# Mutating a nanobody against Lactobacillus acylphosphatase

The surface in question on Lactobacillus acylphosphatase was one helix, the glycine-rich loop leading into it, a neighboring proline-containing loop and part of the C-terminal stretch. All structures and binding effects described here were computed, and none was measured.

Target sequence: METREIHVYGLVQGVGFRWCTQILAKKYFLKGWVKNESDGSVNILIQGKDYVLNKFIQELPAAQSPAARIDKIEQKQLTNVAPLTRFTVKY

Starting nanobody (VHH): QLQLVESGGGLVQAGGSMRLSCAASGSPNVFGTGWHRQAPGKQRELVAAIINRINVYDDSVKGRFTISRDNTKNTVYLQMNSLKVEDTAVYYCARGTIRGGLAYEYWGQGTQVTVSS

The two are predicted to dock like this:
């Protein structure tokens, strides 16, 4: 069980990004959350097996609406994060 | 403007079936459609969705609920089988559309589904 925090920059707010991200996470049975940040970025936390997290991140751009554009993705491995039971959208 | 009209909710016995419908007026660029539900005192949660030809379901409904779409009628359905008391909630239809390079989420008014034991 690995936990990653992912910050996504670009045209990612107001473009259906959080909803599409939730759908992709459910496709891969990942737990976590997604939320908008005040600087215009989107922050994602995902928990799962490392190779599944890699697939999720790889597919993330193609899973978005036509209005979204990802310019940069930053990843960070986290430790001491309690296991989550669902994937949620934070508003 | 896009208007969503939900129908098909009501009271049903546990183990029963029910079909919800979500008809839309207008011809928007739709990138996604889905059903959410909210039980009293709980957060609204995704039940099922179709986005980019991917159908997904919440684990609690997988194998019992089926989302489908009839593009000729501009309507999305949620077939609910083997209903349980915990499926009791207000069900909302949602659609994501693109206009002017932005995505908009449109929501129906909700339809009550009550499952009695």
């Amino acid at each position: 069980m690995e936990t990653r925090e992912i910050h996504v920059y670009g045209l990612v707010q107001g473009v259906g990004f959080r909803w599409c991200t939730q759908i992709l996470a459910k496709k891969y049975f990942l737990k976590g959350w997604v939320k908008n940040e005040s600087d215009g970025s989107v922050n994602i936390l995902i928990q799962g097996k490392d190779y599944v997290l890699n697939k999720f991140i790889q597919e993330l751009p193609a899973a978005q609406s036509p209005a979204a554009r990802i310019d940069k993705i930053e990843q960070k491995q986290l430790t001491n994060v309690a296991p989550l039971t669902r994937f949620t959208v934070k508003y | 403007q896009l208007q969503l009209v939900e129908s098909g909710g009501g009271l049903v016995q546990a183990g029963g079936s029910m079909r919800l419908s979500c008809a839309a007026s207008g011809s928007p660029n739709v990138f996604g459609t889905g059903w959410h539900r909210q039980a009293p005192g709980k957060q609204r949660e995704l039940v099922a969705a179709i986005i980019n030809r991917i159908n997904v379901y919440d684990d609690s409904v997988k194998g019992r609920f089926t989302i489908s779409r009839d593009n000729t009628k501009n309507t999305v359905y949620l077939q609910m089988n083997s209903l349980k008391v915990e499926d009791t909630a207000v069900y909302y239809c949602a659609r994501g559309t693109i206009r002017g390079g932005l995505a908009y989420e449109y929501w129906g008014q909700g339809t009550q589904v009550t499952v009695s034991s």

Numbering runs sequentially along each chain, with no antibody scheme. Every mutation was in the binder, and a script applied each set to the best design so far.

## Step 1: F31V, A49I, I98R

These mutations shrank an aromatic in CDR1, enlarged an alanine in CDR2 and put a charge in CDR3. The starting design had no reliable placement on the target, so the old residues had no assignable contacts. The combination was predicted to be harmful. It also lacked a dependable pose, leaving no structural explanation.

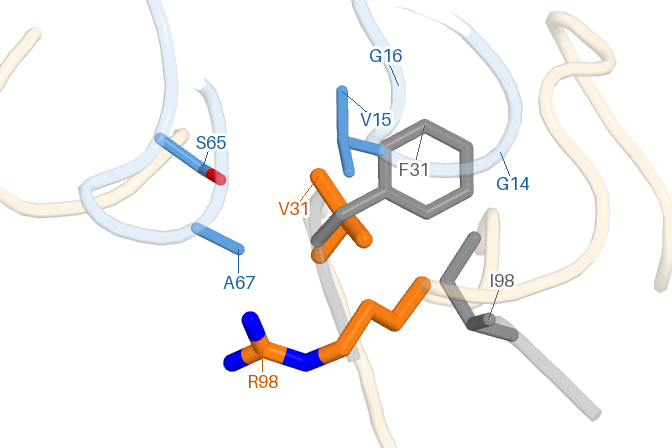
F31V and I98R near target G14, V15, G16, S65 and A67, with the old binder overlaid on the new pose (old side chains gray, new ones orange, target residues blue). In every panel, a dashed line is a polar contact in that particular model; some don't hold up in repeat predictions, and the text doesn't count them.

## Step 2: I51D, N52G, I98L

CDR2 received an acid and a glycine, and CDR3 traded isoleucine for leucine, all at positions without known partners. By the score, the variant was inferior to the start, and its placement remained uncertain.

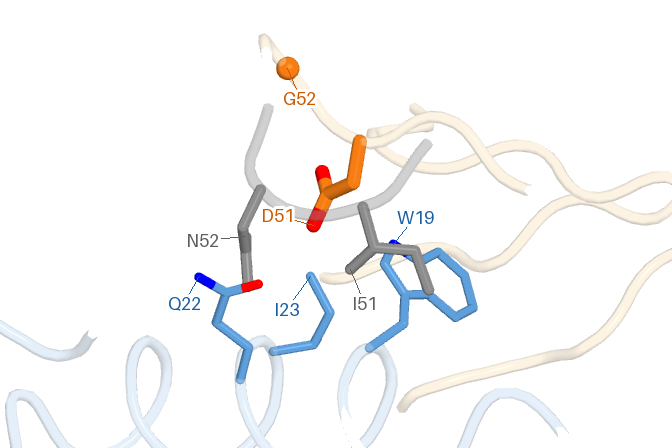
I51D and N52G beside target W19, Q22 and I23, with the old binder overlaid on the new pose.

## Step 3: N52D, D58G, L102G

This step moved a negative charge within CDR2 and removed a CDR3 leucine, again with no established contacts to lose. The model rated the result less likely to bind than the start. No trustworthy complex emerged to show why.

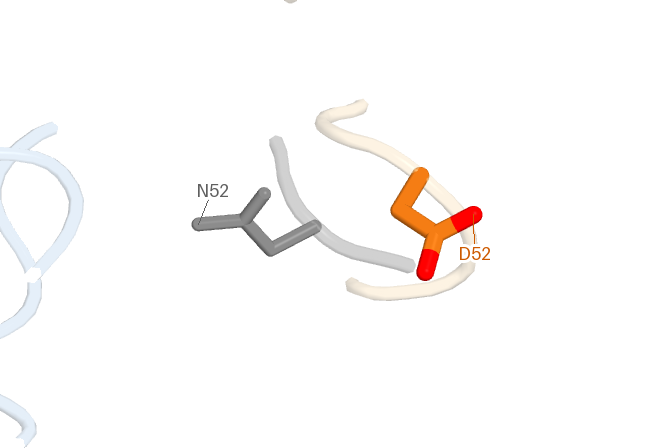
N52D, with the old binder overlaid on the new pose and no target residue close enough to draw.

## Step 4: T33I, N52H, G101L

Each CDR gained a larger side chain at a position with no defined partner. The set was predicted to be harmful. With the binding mode still unresolved, the cause was unclear, and the start remained the best design so far.

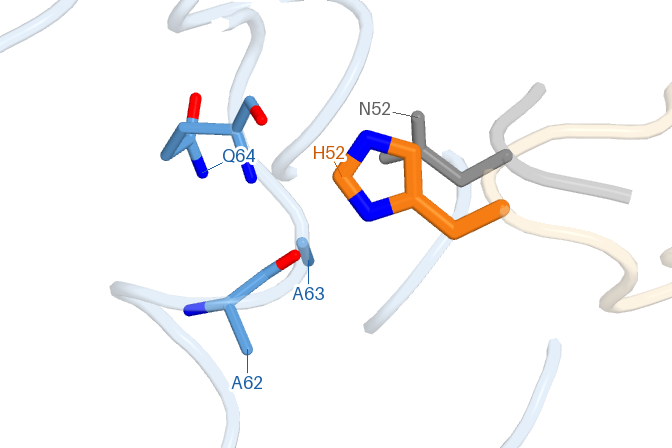
N52H near target A62, A63 and Q64.

## Step 5: G32Y, I51K, L102S

CDR1 gained an aromatic ring, CDR2 a lysine and CDR3 a small polar residue, replacing residues whose contacts were unknown. This variant was superior by the score and became the best design so far.

The nanobody now had a confident placement. Its Y32 lay against target W19 and I23, while K51 rested on target C20 and I23 and hydrogen-bonded to the backbone of target A63. Binder S102 only grazed target A67. Tyrosine plausibly gave the hydrophobic helix face a broad partner that glycine could not supply, although the three mutations shared the credit.

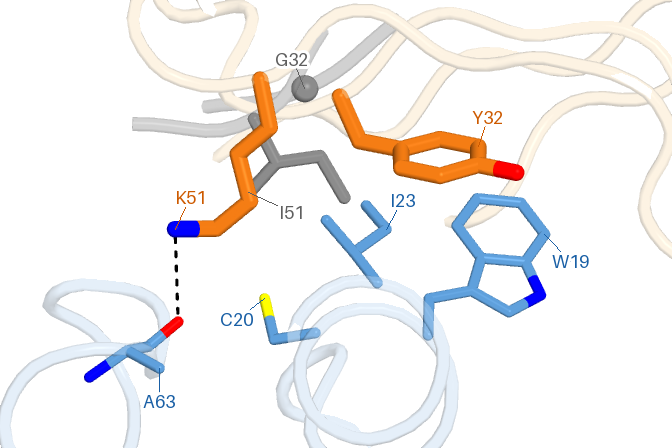
I51K and G32Y with target W19, C20, I23 and A63.

## Step 6: K51V, I98L

In CDR2, K51 had contacted target C20, I23 and A63, and in CDR3, I98 had rested on target P66. Changing both was predicted to be very helpful, and the pair was carried forward.

Binder V51 kept only the contact with target I23, and L98 stayed on target P66. Elsewhere, binder E105 gained packing on target G14 and a hydrogen bond to the backbone of target V15, while salt bridges from binder D58 and D59 to target K26 and K31, respectively, disappeared. A compact nonpolar residue may have suited the helix better than lysine and let CDR3 settle, but neither mutation was tested alone.

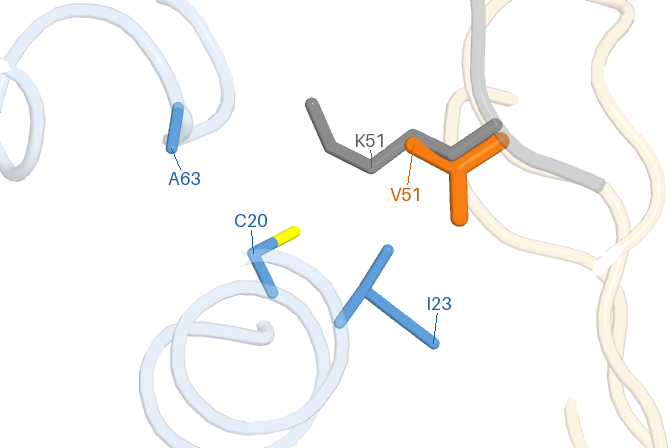
K51V with target C20, I23 and A63.

## Step 7: A94I, S102T

Both positions were in CDR3, where A94 had sat against target W19 and S102 had brushed target A67. By the model, this variant was far less likely to bind than the step 6 design. It lost its reliable pose, perhaps because isoleucine crowded the tryptophan where a methyl group had fitted.

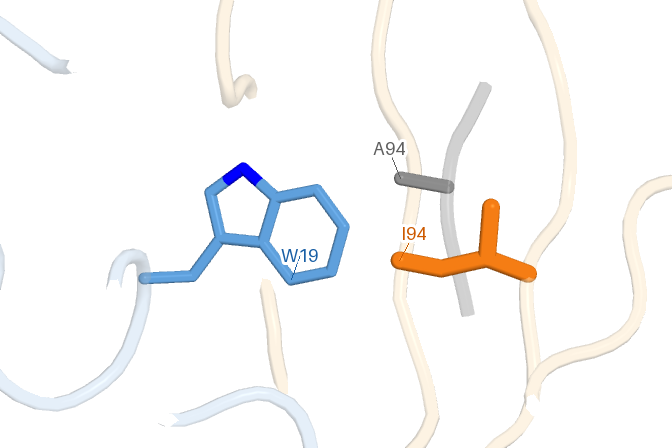
A94I beside target W19.

## Step 8: Y57Q, S102L, Y106W

In CDR2, Y57 had made a backbone hydrogen bond to target K26. In CDR3, S102 and Y106 had lightly touched target A67 and W19, respectively. The result was far inferior by the score and could not be placed with confidence. Glutamine can make the same backbone bond, so added CDR3 bulk or a lost structural role of the Y57 ring seemed more plausible causes.

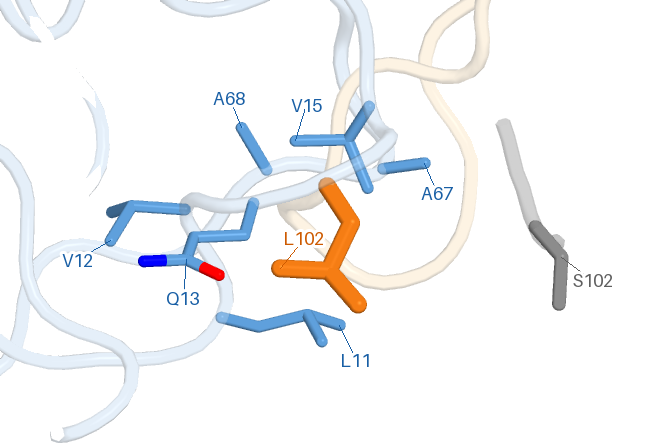
S102L near target L11, V12, Q13, V15, A67 and A68, with the variant overlaid on the earlier pose.

## Step 9: Y32V, V56Y, D58Y

In CDR1, Y32 had leaned on target W19. In CDR2, V56 had contacted target I23 and K26, and D58 had formed a salt bridge with target R86. These mutations were predicted to be very harmful, and no dependable pose survived. Losing the ring, crowding the helix or removing the charge pair could each have contributed.

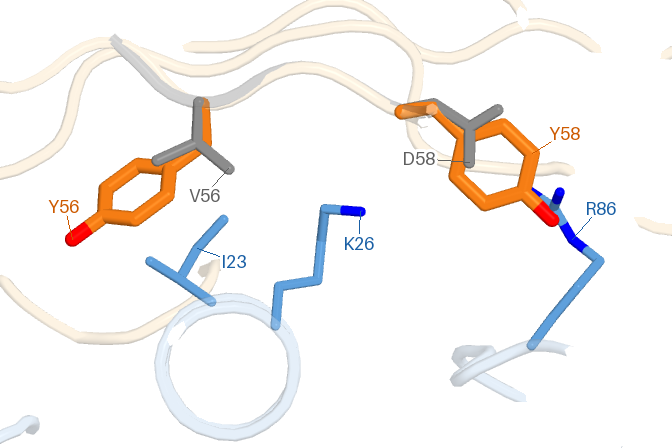
V56Y and D58Y near target I23, K26 and R86, with the variant overlaid on the earlier pose.

## Step 10: A49V, V56I, E105D

In CDR2, A49 had skimmed target I23, and V56 had met target I23 and K26. In CDR3, E105 had nestled against target G14, V15, G16 and W19, hydrogen-bonding to the target backbone at V15 and G16 and forming a salt bridge with target R18.

The model judged the variant much less likely to bind and gave it no firm placement. Aspartate keeps the charge but is one methylene shorter, so it may have failed to reach the loop. The two enlarged CDR2 residues were also suspects.

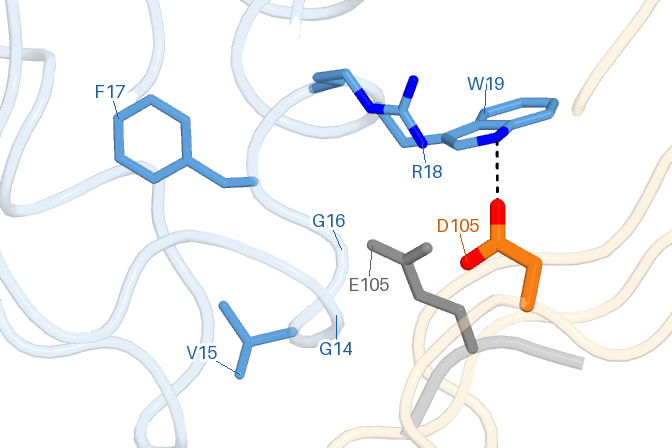
E105D with target G14, V15, G16, F17, R18 and W19.

## Step 11: T33E, N52S, R53G

Neither T33 in CDR1 nor N52 and R53 in CDR2 had touched the target consistently. The variant was more likely to bind than the step 6 design, by the model, and became the best design so far.

The new residues made no steady contacts either, so the interface did not explain the gain. A more negative net charge or altered loop preferences were possible reasons.

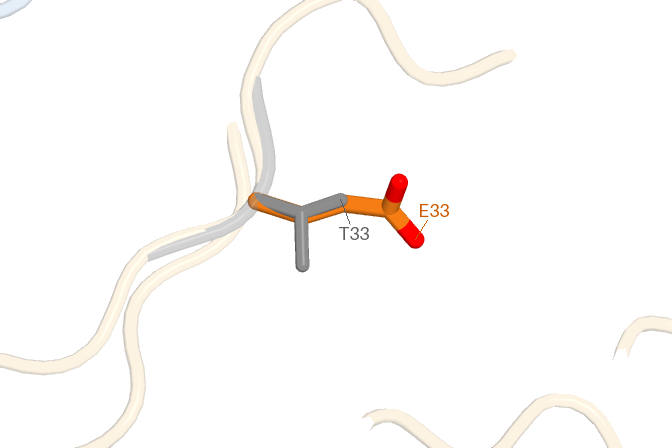
T33E, with no target residue near enough to be shown.

## Step 12: V30T, V51G, Y104L

In CDR1, V30 had no steady partner, while V51 in CDR2 had rested on target I23 and Y104 in CDR3 had grazed target G14. By the score, this set was far inferior to the step 11 design.

A pose remained, but G51 scarcely reached target I23, and binder T30 and L104 made no lasting contact. Binder A49 and I54 now pressed on target I23, with I54 also reaching target K27. Meanwhile, binder E105 lost its packing on target G14 and G16 and its hydrogen bond to target V15. Removing the valine may have shifted the nanobody at the expense of its hold on that loop.

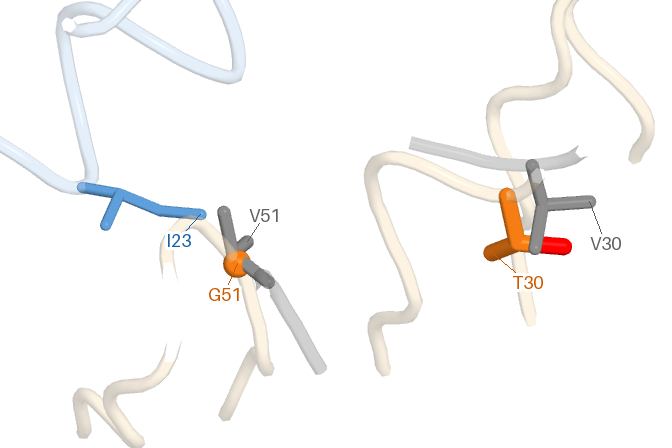
V51G and V30T with target I23.

## Step 13: V56W, D58W

Two tryptophans entered CDR2, where V56 had lain against target I23 and K26, and D58 now only brushed target K26 and R86. The pair was predicted to be strongly harmful. The placement became unreliable, possibly because the large rings could not fit beside the helix.

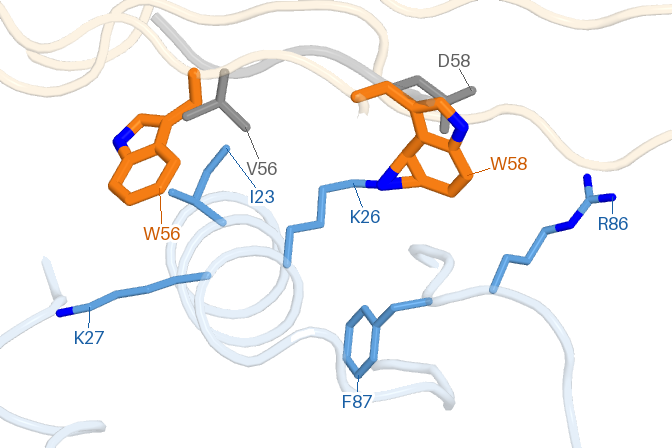
V56W and D58W with target I23, K26, K27, R86 and F87.

## Step 14: Y32G, T97V

In CDR1, Y32 had covered target W19 and I23, whereas T97 in CDR3 had no consistent contact. Binding became far less likely, by the model, and the pose was no longer credible. Loss of the tyrosine's packing was the simplest explanation, though T97V could have affected its own loop.

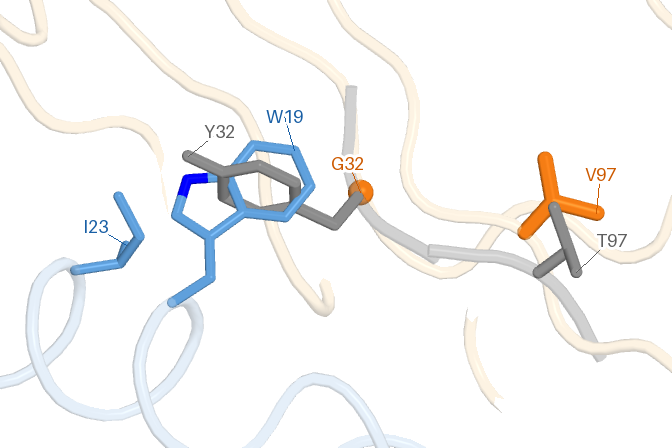
Y32G and T97V with target W19 and I23.

## Step 15: F31A, R95I, G96P

In CDR1, F31 had fitted against target G16, C20 and S65, while R95 and G96 in CDR3 had just reached target W19. The variant was markedly inferior by the score and had no settled pose. Alanine probably left a gap where the phenyl ring had bridged the helix and both loops, and proline may have distorted CDR3.

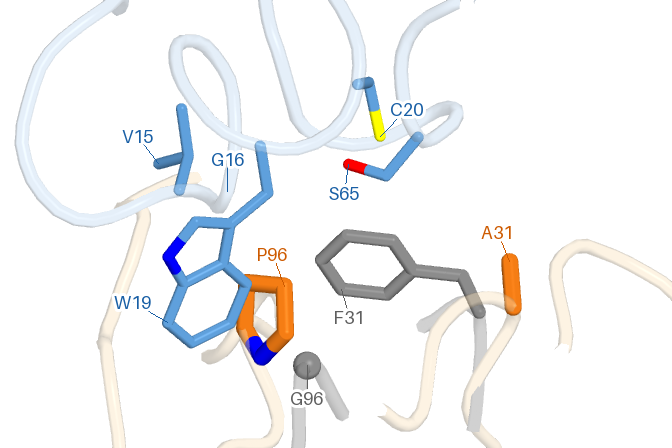
F31A and G96P near target V15, G16, W19, C20 and S65, with the variant overlaid on the earlier pose.

## Step 16: Y32G, T97V, Y104L

This step repeated the step 14 pair, removing the ring that had met target W19 and I23. It also replaced Y104 in CDR3, a marginal partner of target G14. The trio was predicted to be very harmful, with no reliable placement. The added leucine apparently could not make up for the other two mutations.

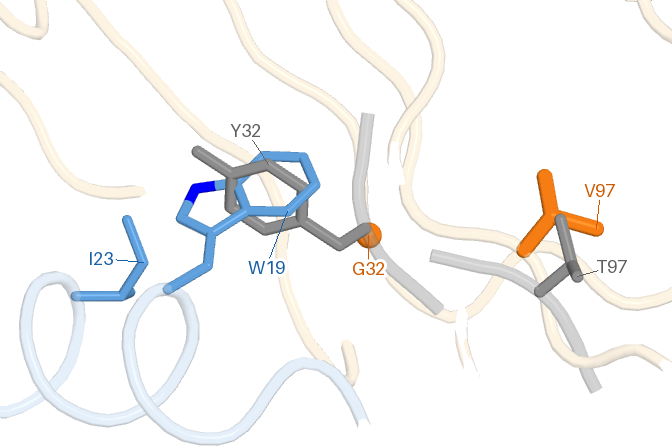
Y32G and T97V beside target W19 and I23.

## Step 17: N29S, Y32A, L98I

In CDR1, N29 had no stable contact and Y32 had lain on target W19 and I23. In CDR3, L98 had met target P66. The model found this variant much less likely to bind and could not position it confidently. A methyl group was probably a poor substitute for the aromatic ring, and isoleucine's different branching may have added to the cost.

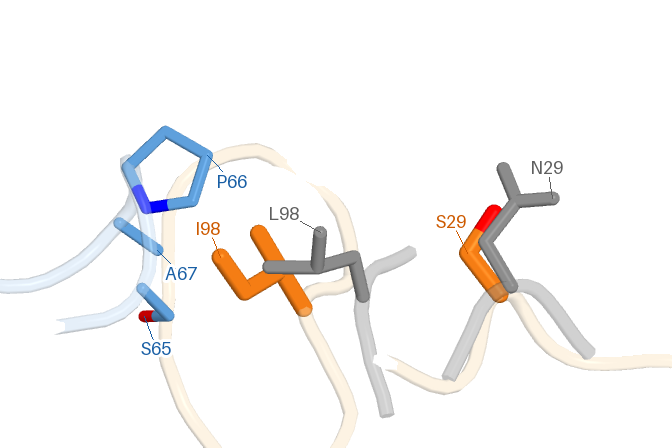
L98I and N29S near target S65, P66 and A67, with the variant overlaid on the earlier pose.

## Step 18: R95S, G96P, E105G

All three mutations fell in CDR3. Binder R95 and G96 had skimmed target W19, and E105 had engaged the target's glycine-rich loop, R18 and W19. By the score, the outcome was far inferior, and the binding mode became uncertain. Glycine could supply neither the carboxylate's hydrogen bonds nor its salt bridge, a likely cause, although proline could again have strained the loop.

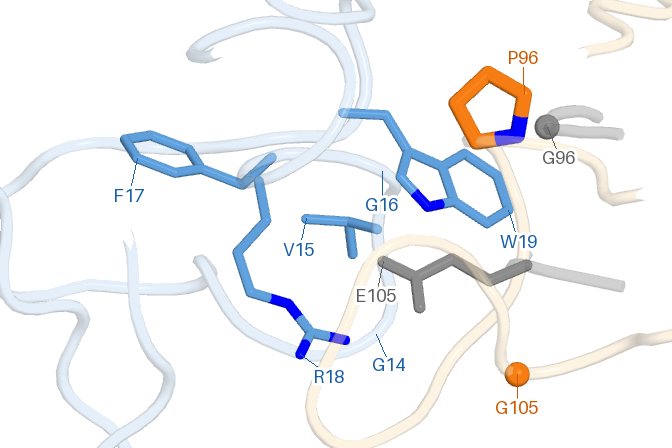
E105G and G96P near target G14 through W19, with the variant overlaid on the earlier pose.

## Step 19: L98D, E105Q, Y106F

Within CDR3, L98 had rested on target P66, E105 had held the target's loop backbone and R18, and Y106 had brushed target W19. These changes were predicted to be highly harmful and left no convincing pose. Glutamine retained glutamate's length without its charge, while aspartate brought a charge to a nonpolar contact, and either could have been responsible.

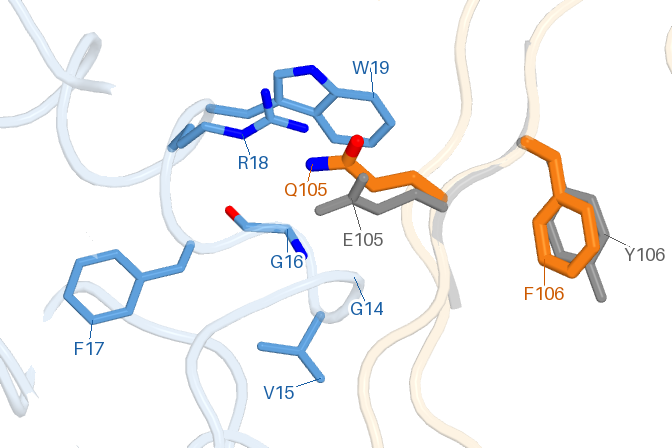
E105Q and Y106F near target G14 through W19, with the variant overlaid on the earlier pose.

## The resulting design

The overall best was the step 11 design, carrying G32Y, T33E, I51V, N52S, R53G, I98L and L102S. It was far superior to the start by the score, and its predicted interface was confident.

Final sequence: QLQLVESGGGLVQAGGSMRLSCAASGSPNVFYEGWHRQAPGKQRELVAAIVSGINVYDDSVKGRFTISRDNTKNTVYLQMNSLKVEDTAVYYCARGTLRGGSAYEYWGQGTQVTVSS

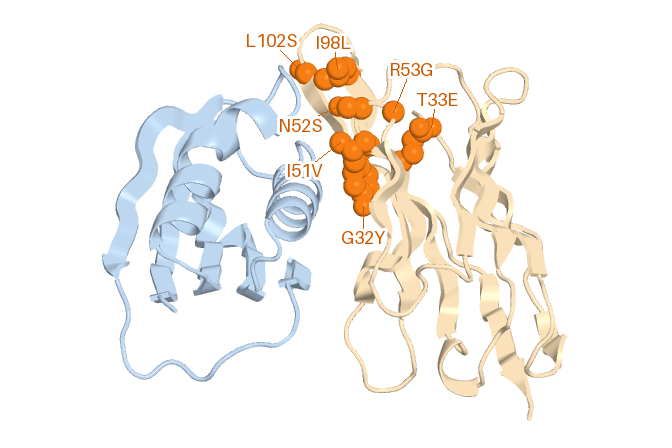
The whole complex, with the target pale blue, the binder pale orange and side chains that differ from the start as orange spheres.

## What this target wants from a binder

The predictions favored hydrophobic cover for the helix. Binder Y32 lay on target W19 and I23, F31 met target G16, C20 and S65, and small A94 fitted against target W19. Compact valines at binder positions 51 and 56 suited target I23, while binder L98 and A103 covered target P66 and V15, respectively.

The favored polar anchor was glutamate at binder position 105, apparently with the length and charge to engage both the target's V15–G16 backbone and R18. Binder Y57 added a backbone hydrogen bond to target K26. The unmutated framework contributed too: R44 met target Y91, E45 paired with target R86, L46 lay on target Q22 and K26, and W107 contacted target W19 and Y91.

Because mutations always came in groups, these preferences remained inferences. The predictions favored keeping the binder's E33, S52 and G53, for reasons the contacts did not reveal. They argued against shrinking the aromatics at 31 and 32, enlarging 56, 94 or 102, placing glycine at 51, proline at 96 or a charge at 98, and replacing E105, even with aspartate or glutamine.